# Designing a minibinder for MioC

The target is the FMN-binding protein MioC from Echinimonadaceae.

Target sequence: MKKIQILCGTMLGGTEYVADMLNDALTNQGLESQVHMEFEQISDLAEPDSFWLVCTSTHGAGDLPDNIEPLLEYLQARPDLRHIKYDVIGIGDRSYDTFNQAAQTLDEELEQCGAVRLSEPLLIDVQEDPLPEEPALNWLTDWYNTHVYQDCE

Starting binder: MPVYGIRVIIKNGKRRLEILPHPDFDEEEAEEIMEKLKSMSPEEAVKYLKELKEEAEKKGLKAYFFLEVDGEAYY

The predicted pose of the binder on its target:
């Protein structure tokens, strides 16, 4: 795992805060990681041994935030992503029928491109966790110990 | 270090301002933002906060907004 690409979908920067907190935690552990808010050359992010961490909220009737729509379009063209490992974090509210639909849509599209998910998606419910950075950082600690720390010994 | 940000939370018609930790926080500026938000429709509030985020970024700052209004979440 050479570089972690955090692919962030947000409407007002709330999810960007969560992504930045995750990125800070990873870089404090000595890992190379970067948050992406613009998706102009997505194929450049698909380098060998890259890991993709999708972190997105859901807008309206289950739609992706506007800034991450280009990722969906890229995945729908079915690029070969069999060399990509990924995980998904969604931020939503269980009171909506479309709870975390954006995260689930991107998960399904990544699988259709051959990418390999390492963990079950983390679907954060802000009614239970009004500070979504907290469950995200707890998840990341377990993720790091499972997929990174053991490799470094 | 936390980056400067204002966490605005609006639930069930109530507007609550939660401020992310920042050493240079200006409480009067935060109160002005909340006063403007009280008179806005959800569409106006989203547009206003997007403009504030863009202005902060031009100054090399980050602004993070969590907005819930009329049952709609904007994160």
């Amino acid at each position: 795992m050479k570089k972690i690409q955090i692919l962030c979908g947000t409407m007002l920067g709330g999810t960007e805060y969560v992504a930045d907190m995750l990125n800070d935690a990873l870089t404090n552990q000595g890992l190379e990681s970067q948050v992406h808010m613009e998706f102009e050359q997505i194929s450049d992010l698909a380098e060998p041994d890259s890991f993709w961490l999708v972190c997105t909220s859901t807008h309206g009737a289950g739609d992706l935030p506007d800034n991450i729509e280009p990722l969906l379009e890229y995945l729908q063209a079915r690029p070969d992503l069999r060399h990509i490992k990924y995980d998904v974090i969604g931020i939503g509210d269980r009171s909506y029928d479309t709870f975390n639909q954006a995260a689930q849509t991107l998960d399904e599209e990544l699988e259709q491109c051959g990418a390999v998910r390492l963990s079950e998606p983390l679907l954060i419910d802000v009614q239970e966790d009004p500070l979504p950075e907290e469950p995200a950082l707890n998840w990341l600690t377990d993720w790091y110990n499972t997929h990174v720390y053991q490799d470094c010994e | 270090m936390p980056v400067y940000g204002i966490r605005v939370i609006i639930k069930n018609g109530k507007r609550r301002l939660e401020i992310l930790p920042h050493p240079d926080f200006d409480e009067e500026e935060a109160e002005e933002i909340m006063e403007k938000l009280k008179s806005m429709s959800p569409e106006e509030a989203v547009k206003y906060l997007k403009e504030l985020k863009e202005e902060a970024e031009k100054k090399g700052l980050k602004a993070y907004f969590f907005l819930e209004v009329d049952g709609e979440a904007y994160y």

All structures and binding changes here are computed predictions, not laboratory measurements.

## A45→M, V69→I, A73→L

Of these binder residues, only A73 holds the target, through a backbone hydrogen bond to Y96. Which direction does predicted binding move?

Result: Upward. This mutant becomes the template, the best design so far, on which further replacements build. L73 packs against target G92, D93 and V126, and its backbone bond moves to H59. Added packing probably helps, though no replacement is tested alone.

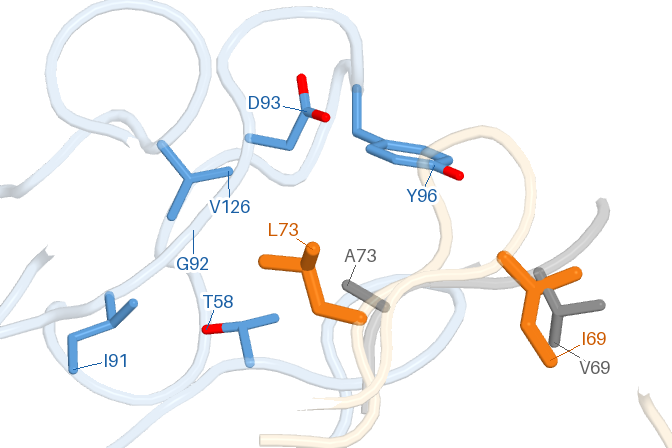
A73→L and V69→I near target G92, D93 and V126, with old side chains gray, new ones orange and target residues blue. Each close-up shows one of several predicted models, with close polar atoms joined by dashes; only those that persist from model to model count as bonds in the text.

## R7→Y, F66→Y, Y74→L

R7 forms a salt bridge with target E133, F66 covers target G14, Y17, V18 and P132, and Y74 meets target L12 and H59. Do these replacements improve or spoil predicted binding?

Result: They spoil it badly. Y66 keeps only target G14, while Y7 and L74 merely graze the surface. Lost packing and charge pairing probably both contribute.

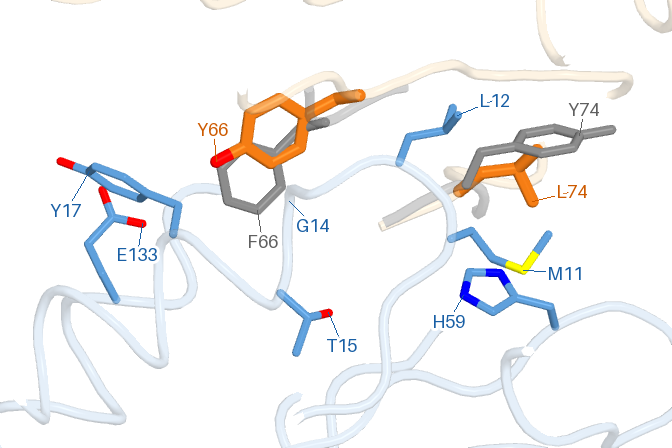
F66→Y and Y74→L near target L12, G14, Y17 and H59.

## K53→N, F66→T, L73→Q

K53 pairs with target E16, while F66 and L73 supply hydrophobic packing. Does this mutant compromise predicted binding?

Result: Yes, severely. No reliable pose emerges, so contacts cannot explain it, though polar replacements may suit these hydrophobic sites poorly.

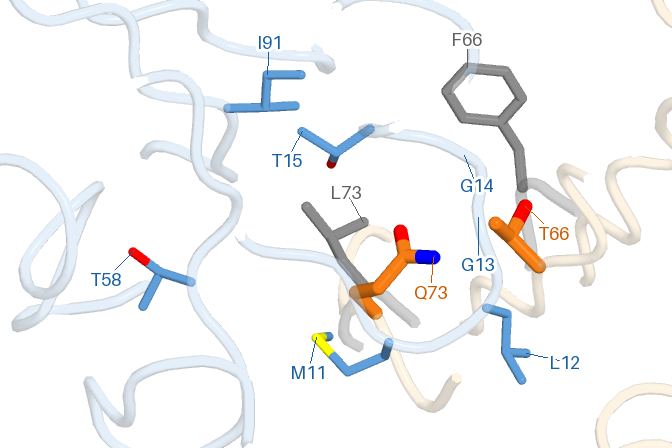
L73→Q and F66→T, overlaid on the template's pose, near target G14, T58 and I91.

## V3→H, E57→K

V3 makes no lasting contact, and E57 sits near the similarly negative target E16. We need predicted binding at least as good as the template's: does this mutant clear that bar?

Result: Yes, and surpasses it, becoming the template. K57 forms a salt bridge with target E38, while H3 stays unengaged. Relief of charge repulsion is a plausible reason.

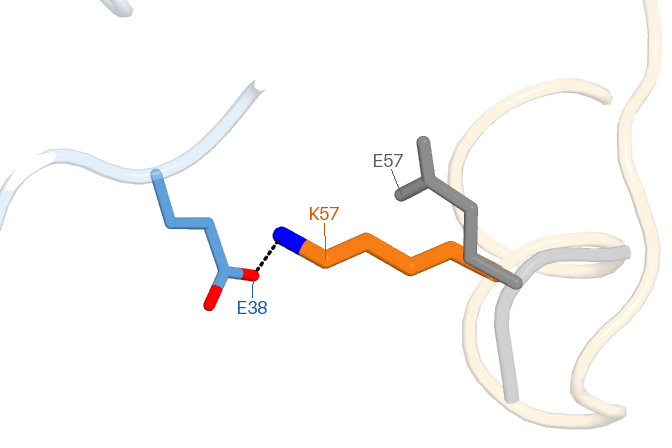
E57→K beside target E38.

## L49→A, K53→Q, F65→T

All three original residues lean on target L12, and K53 also pairs with target E16. Which way does predicted binding go?

Result: Sharply downward. All still touch L12, and T65 keeps the backbone hydrogen bonds, but the salt bridges from binder positions 53 and 57 disappear. Smaller side chains probably also bury target L12 less well.

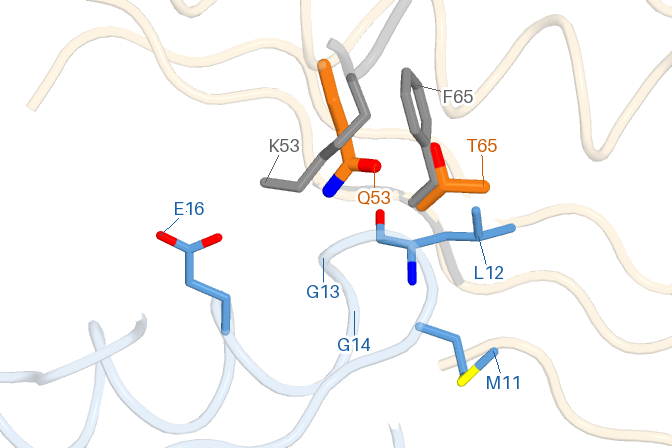
F65→T and K53→Q near target L12, G14 and E16.

## E68→F, E72→L, Y75→L

E68 lies near negative target D93, E72's backbone bonds to target Y96, and Y75 rests against target I91 and V126. Does this tend to help or harm modelled binding?

Result: It harms it greatly. F68 reaches target V126, but L75 and L73 lose it, and L75's backbone bonds rearrange. Disturbing the binder's end may outweigh any relief of repulsion.

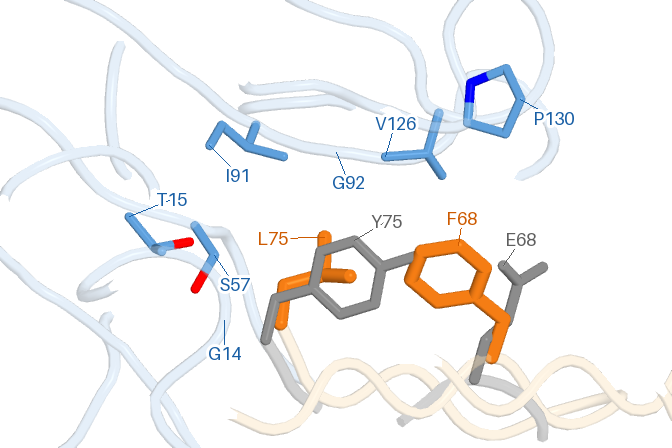
Y75→L and E68→F near target S57, I91 and V126.

## L17→A, I33→V, L61→R

None of these binder residues steadily touches the target. Is predicted binding compromised?

Result: No, it strengthens, and this mutant becomes the template. The new residues also stay off the interface. Binder K62 gains packing against target D20 and binder P21 loses a hydrogen bond, which does not clearly explain the gain.

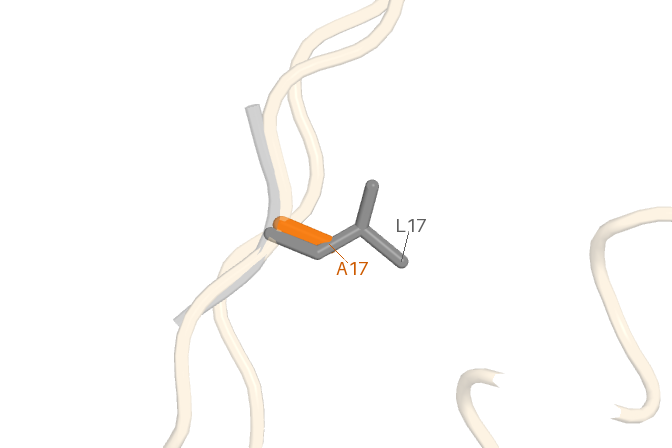
L17→A, with no target residue close enough to draw.

## K62→R, F66→D

K62 pairs with target E16 and D20, and F66 fills the patch around target V18 and P132. Does predicted binding at least match the template's?

Result: No, it falls far short. R62 preserves both salt bridges, but D66 only brushes target G14. The likelier cause is trading an aromatic ring for a short, charged group on a largely nonpolar surface.

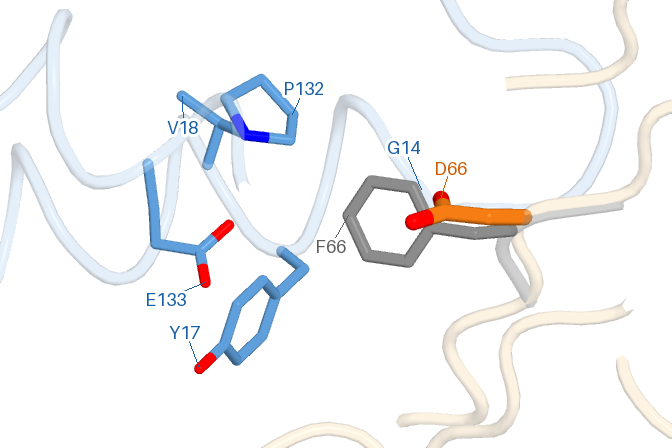
F66→D near target G14, Y17, V18 and P132.

## L49→N, Y64→W

L49 touches target L12. Y64 lies across target G13, E16 and Y17 and hydrogen-bonds to D20. Where does predicted binding move?

Result: Far downward, with no dependable pose to interpret. Asparagine may be too polar, or tryptophan too bulky.

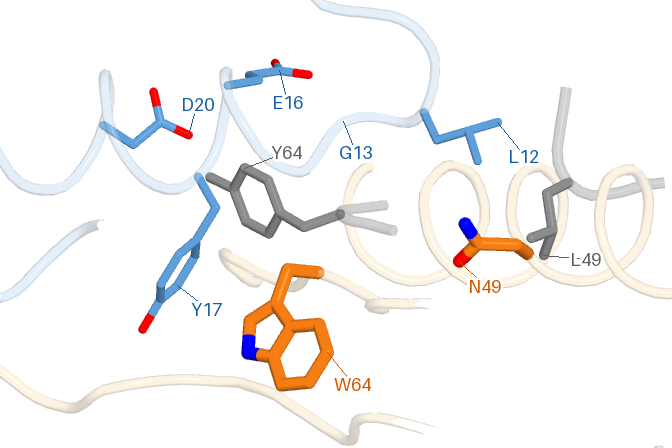
Y64→W and L49→N near target L12, Y17 and D20.

## Y64→S, L73→K, Y75→T

Y64 bonds to target D20, while L73 and Y75 both contact target V126. Is this mutant expected to improve or spoil binding?

Result: To spoil it considerably. K73 gains a salt bridge with target D93, and S64 and T75 make new hydrogen bonds. However, S64 loses target E16 and D20, and T75 loses target V126. New polar contacts apparently cannot replace two rings.

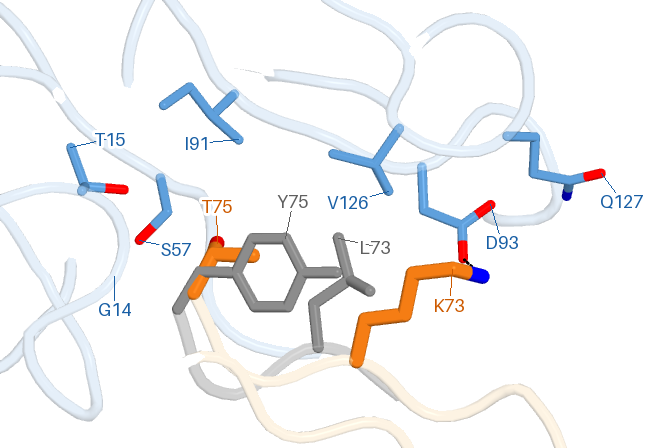
Y75→T and L73→K near target S57, D93 and V126.

## E18→M, L20→K, K62→R

E18 skims target L131, L20 rests on target Y17, and K62 bridges target E16 and D20. Does predicted binding suffer?

Result: Yes, heavily. M18 makes no steady contact, K20 leaves target Y17, R62 retains only target D20, and F66 loses target V18 and P132. A charge at binder position 20 may unsettle this hydrophobic cluster.

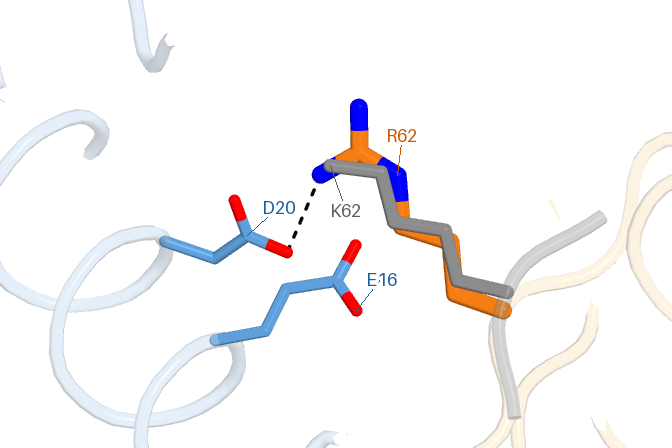
K62→R near target E16 and D20.

## R7→I, K57→R

R7 lies along target L131 and pairs with E133, while K57 pairs with target E38. Does this mutant meet the template's standard of predicted binding?

Result: No, it misses widely. Neither new residue keeps a steady contact. Isoleucine lacks arginine's reach and charge, which may matter, though the two effects are not separated.

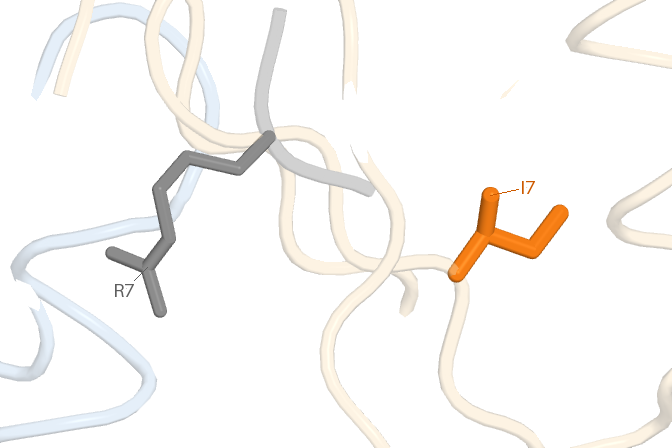
R7→I, with the old binder overlaid on the new pose and no target residue close enough to draw.

## R7→E, Y64→L, F66→R

R7 pairs with target E133, while Y64 and F66 share target Y17. Which direction does computed binding take?

Result: Steeply downward. The pose shifts, E7 disengages, and L64 loses target E16 and D20. R66 takes over the bridge to target E133, which seemingly cannot repay the lost aromatic packing.

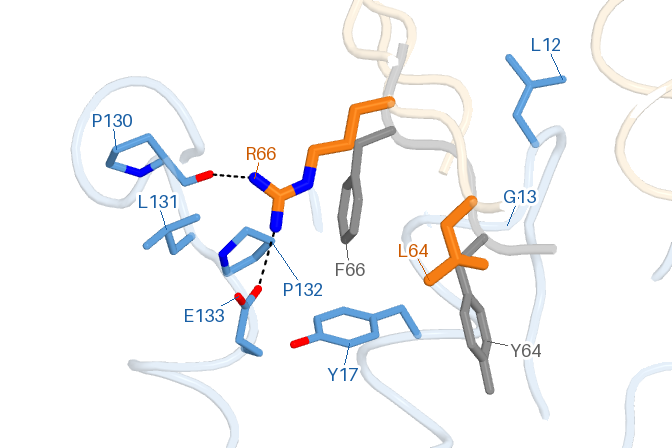
F66→R and Y64→L near target Y17, P132 and E133.

## K57→N, Y64→T, F66→L

K57 reaches target E38, and the two rings cover the start of the target helix bearing Y17. Do smaller side chains improve or spoil predicted binding?

Result: They spoil it markedly. N57 lets go, T64 keeps only target G13 and Y17, and L66 only target G14 and P132. This surface probably needs broad rings as well as hydrophobicity.

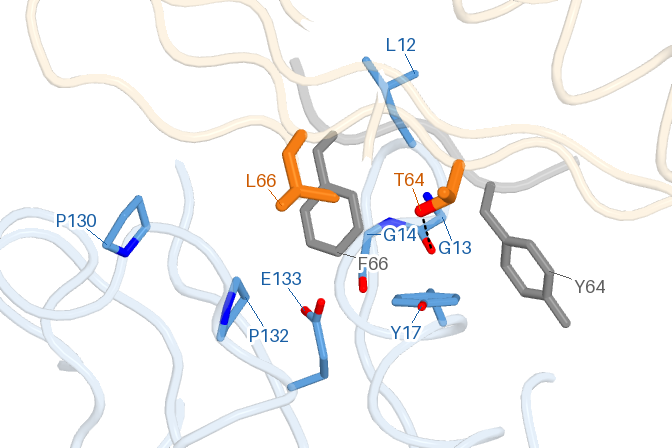
Y64→T and F66→L near target G13, G14, Y17 and P132.

## E18→W, L20→I, K57→L

E18 grazes target L131, L20 meets target Y17, and K57 bridges to target E38. Do these replacements compromise modelled binding?

Result: No, it is essentially intact, and the template stays. I20 preserves the packing on target Y17, while W18 and L57 make no lasting contact. The bridge to target E38 therefore looks dispensable.

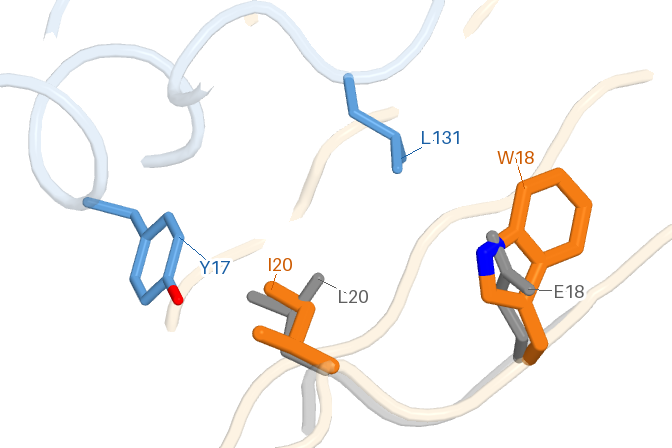
L20→I and E18→W near target Y17 and L131.

## L20→M, P21→H, F66→Y

L20 and F66 press against target Y17, which P21 only brushes. Is predicted binding at least as good as the template's?

Result: No, it falls short. M20 keeps target Y17, and H21 has no steady partner. Y66 hydrogen-bonds to the backbone of target G14 but loses V18, suggesting that its hydroxyl fits this patch poorly.

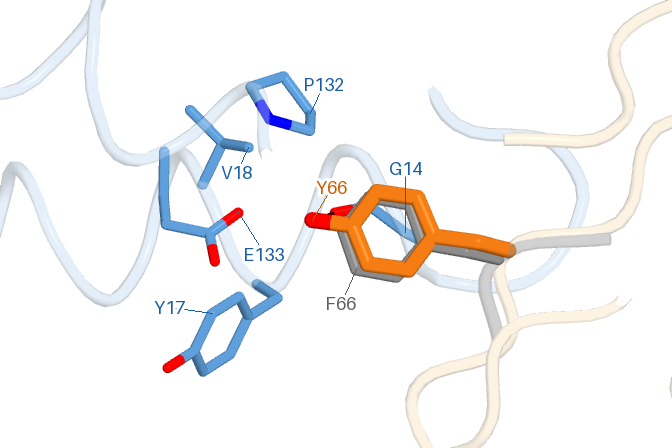
F66→Y near target G14, Y17, V18 and P132.

## What MioC wants from a binder

The best design carries V3→H, L17→A, I33→V, A45→M, E57→K, L61→R, V69→I and A73→L, and is predicted to bind far better than the start.

Final binder: MPHYGIRVIIKNGKRRAEILPHPDFDEEEAEEVMEKLKSMSPEEMVKYLKELKEEAKKKGRKAYFFLEIDGELYY

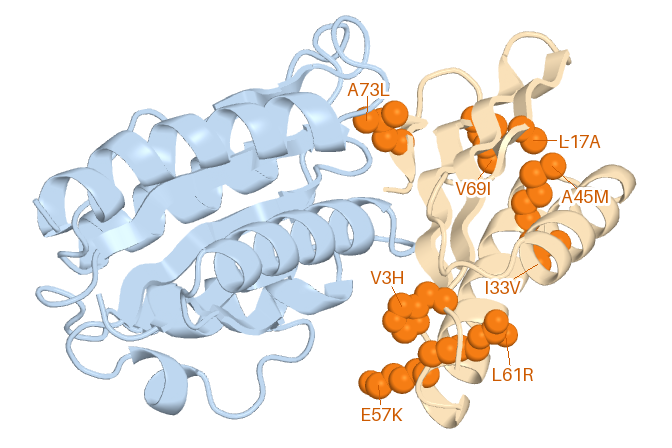
The final complex, with the target pale blue, the binder pale orange and changed side chains as orange spheres.

The predictions favor aromatic binder residues Y64, F65, F66 and Y75, with backbone hydrogen bonds from positions 65 and 75 to the target's T10–T15 stretch. Around them, they favor nonpolar side chains at 20, 49 and 73, against target Y17, L12 and V126 respectively. Positive residues at 7, 53 and 62 complement target E133, E16 and D20, while at 57 avoiding a negative charge may suffice.

Because replacements come in groups, these individual preferences remain inferences. Overall, the predictions disfavor shrinking the rings, replacing F66, removing R7 or putting charges into hydrophobic contacts, even when a new hydrogen bond or salt bridge appears.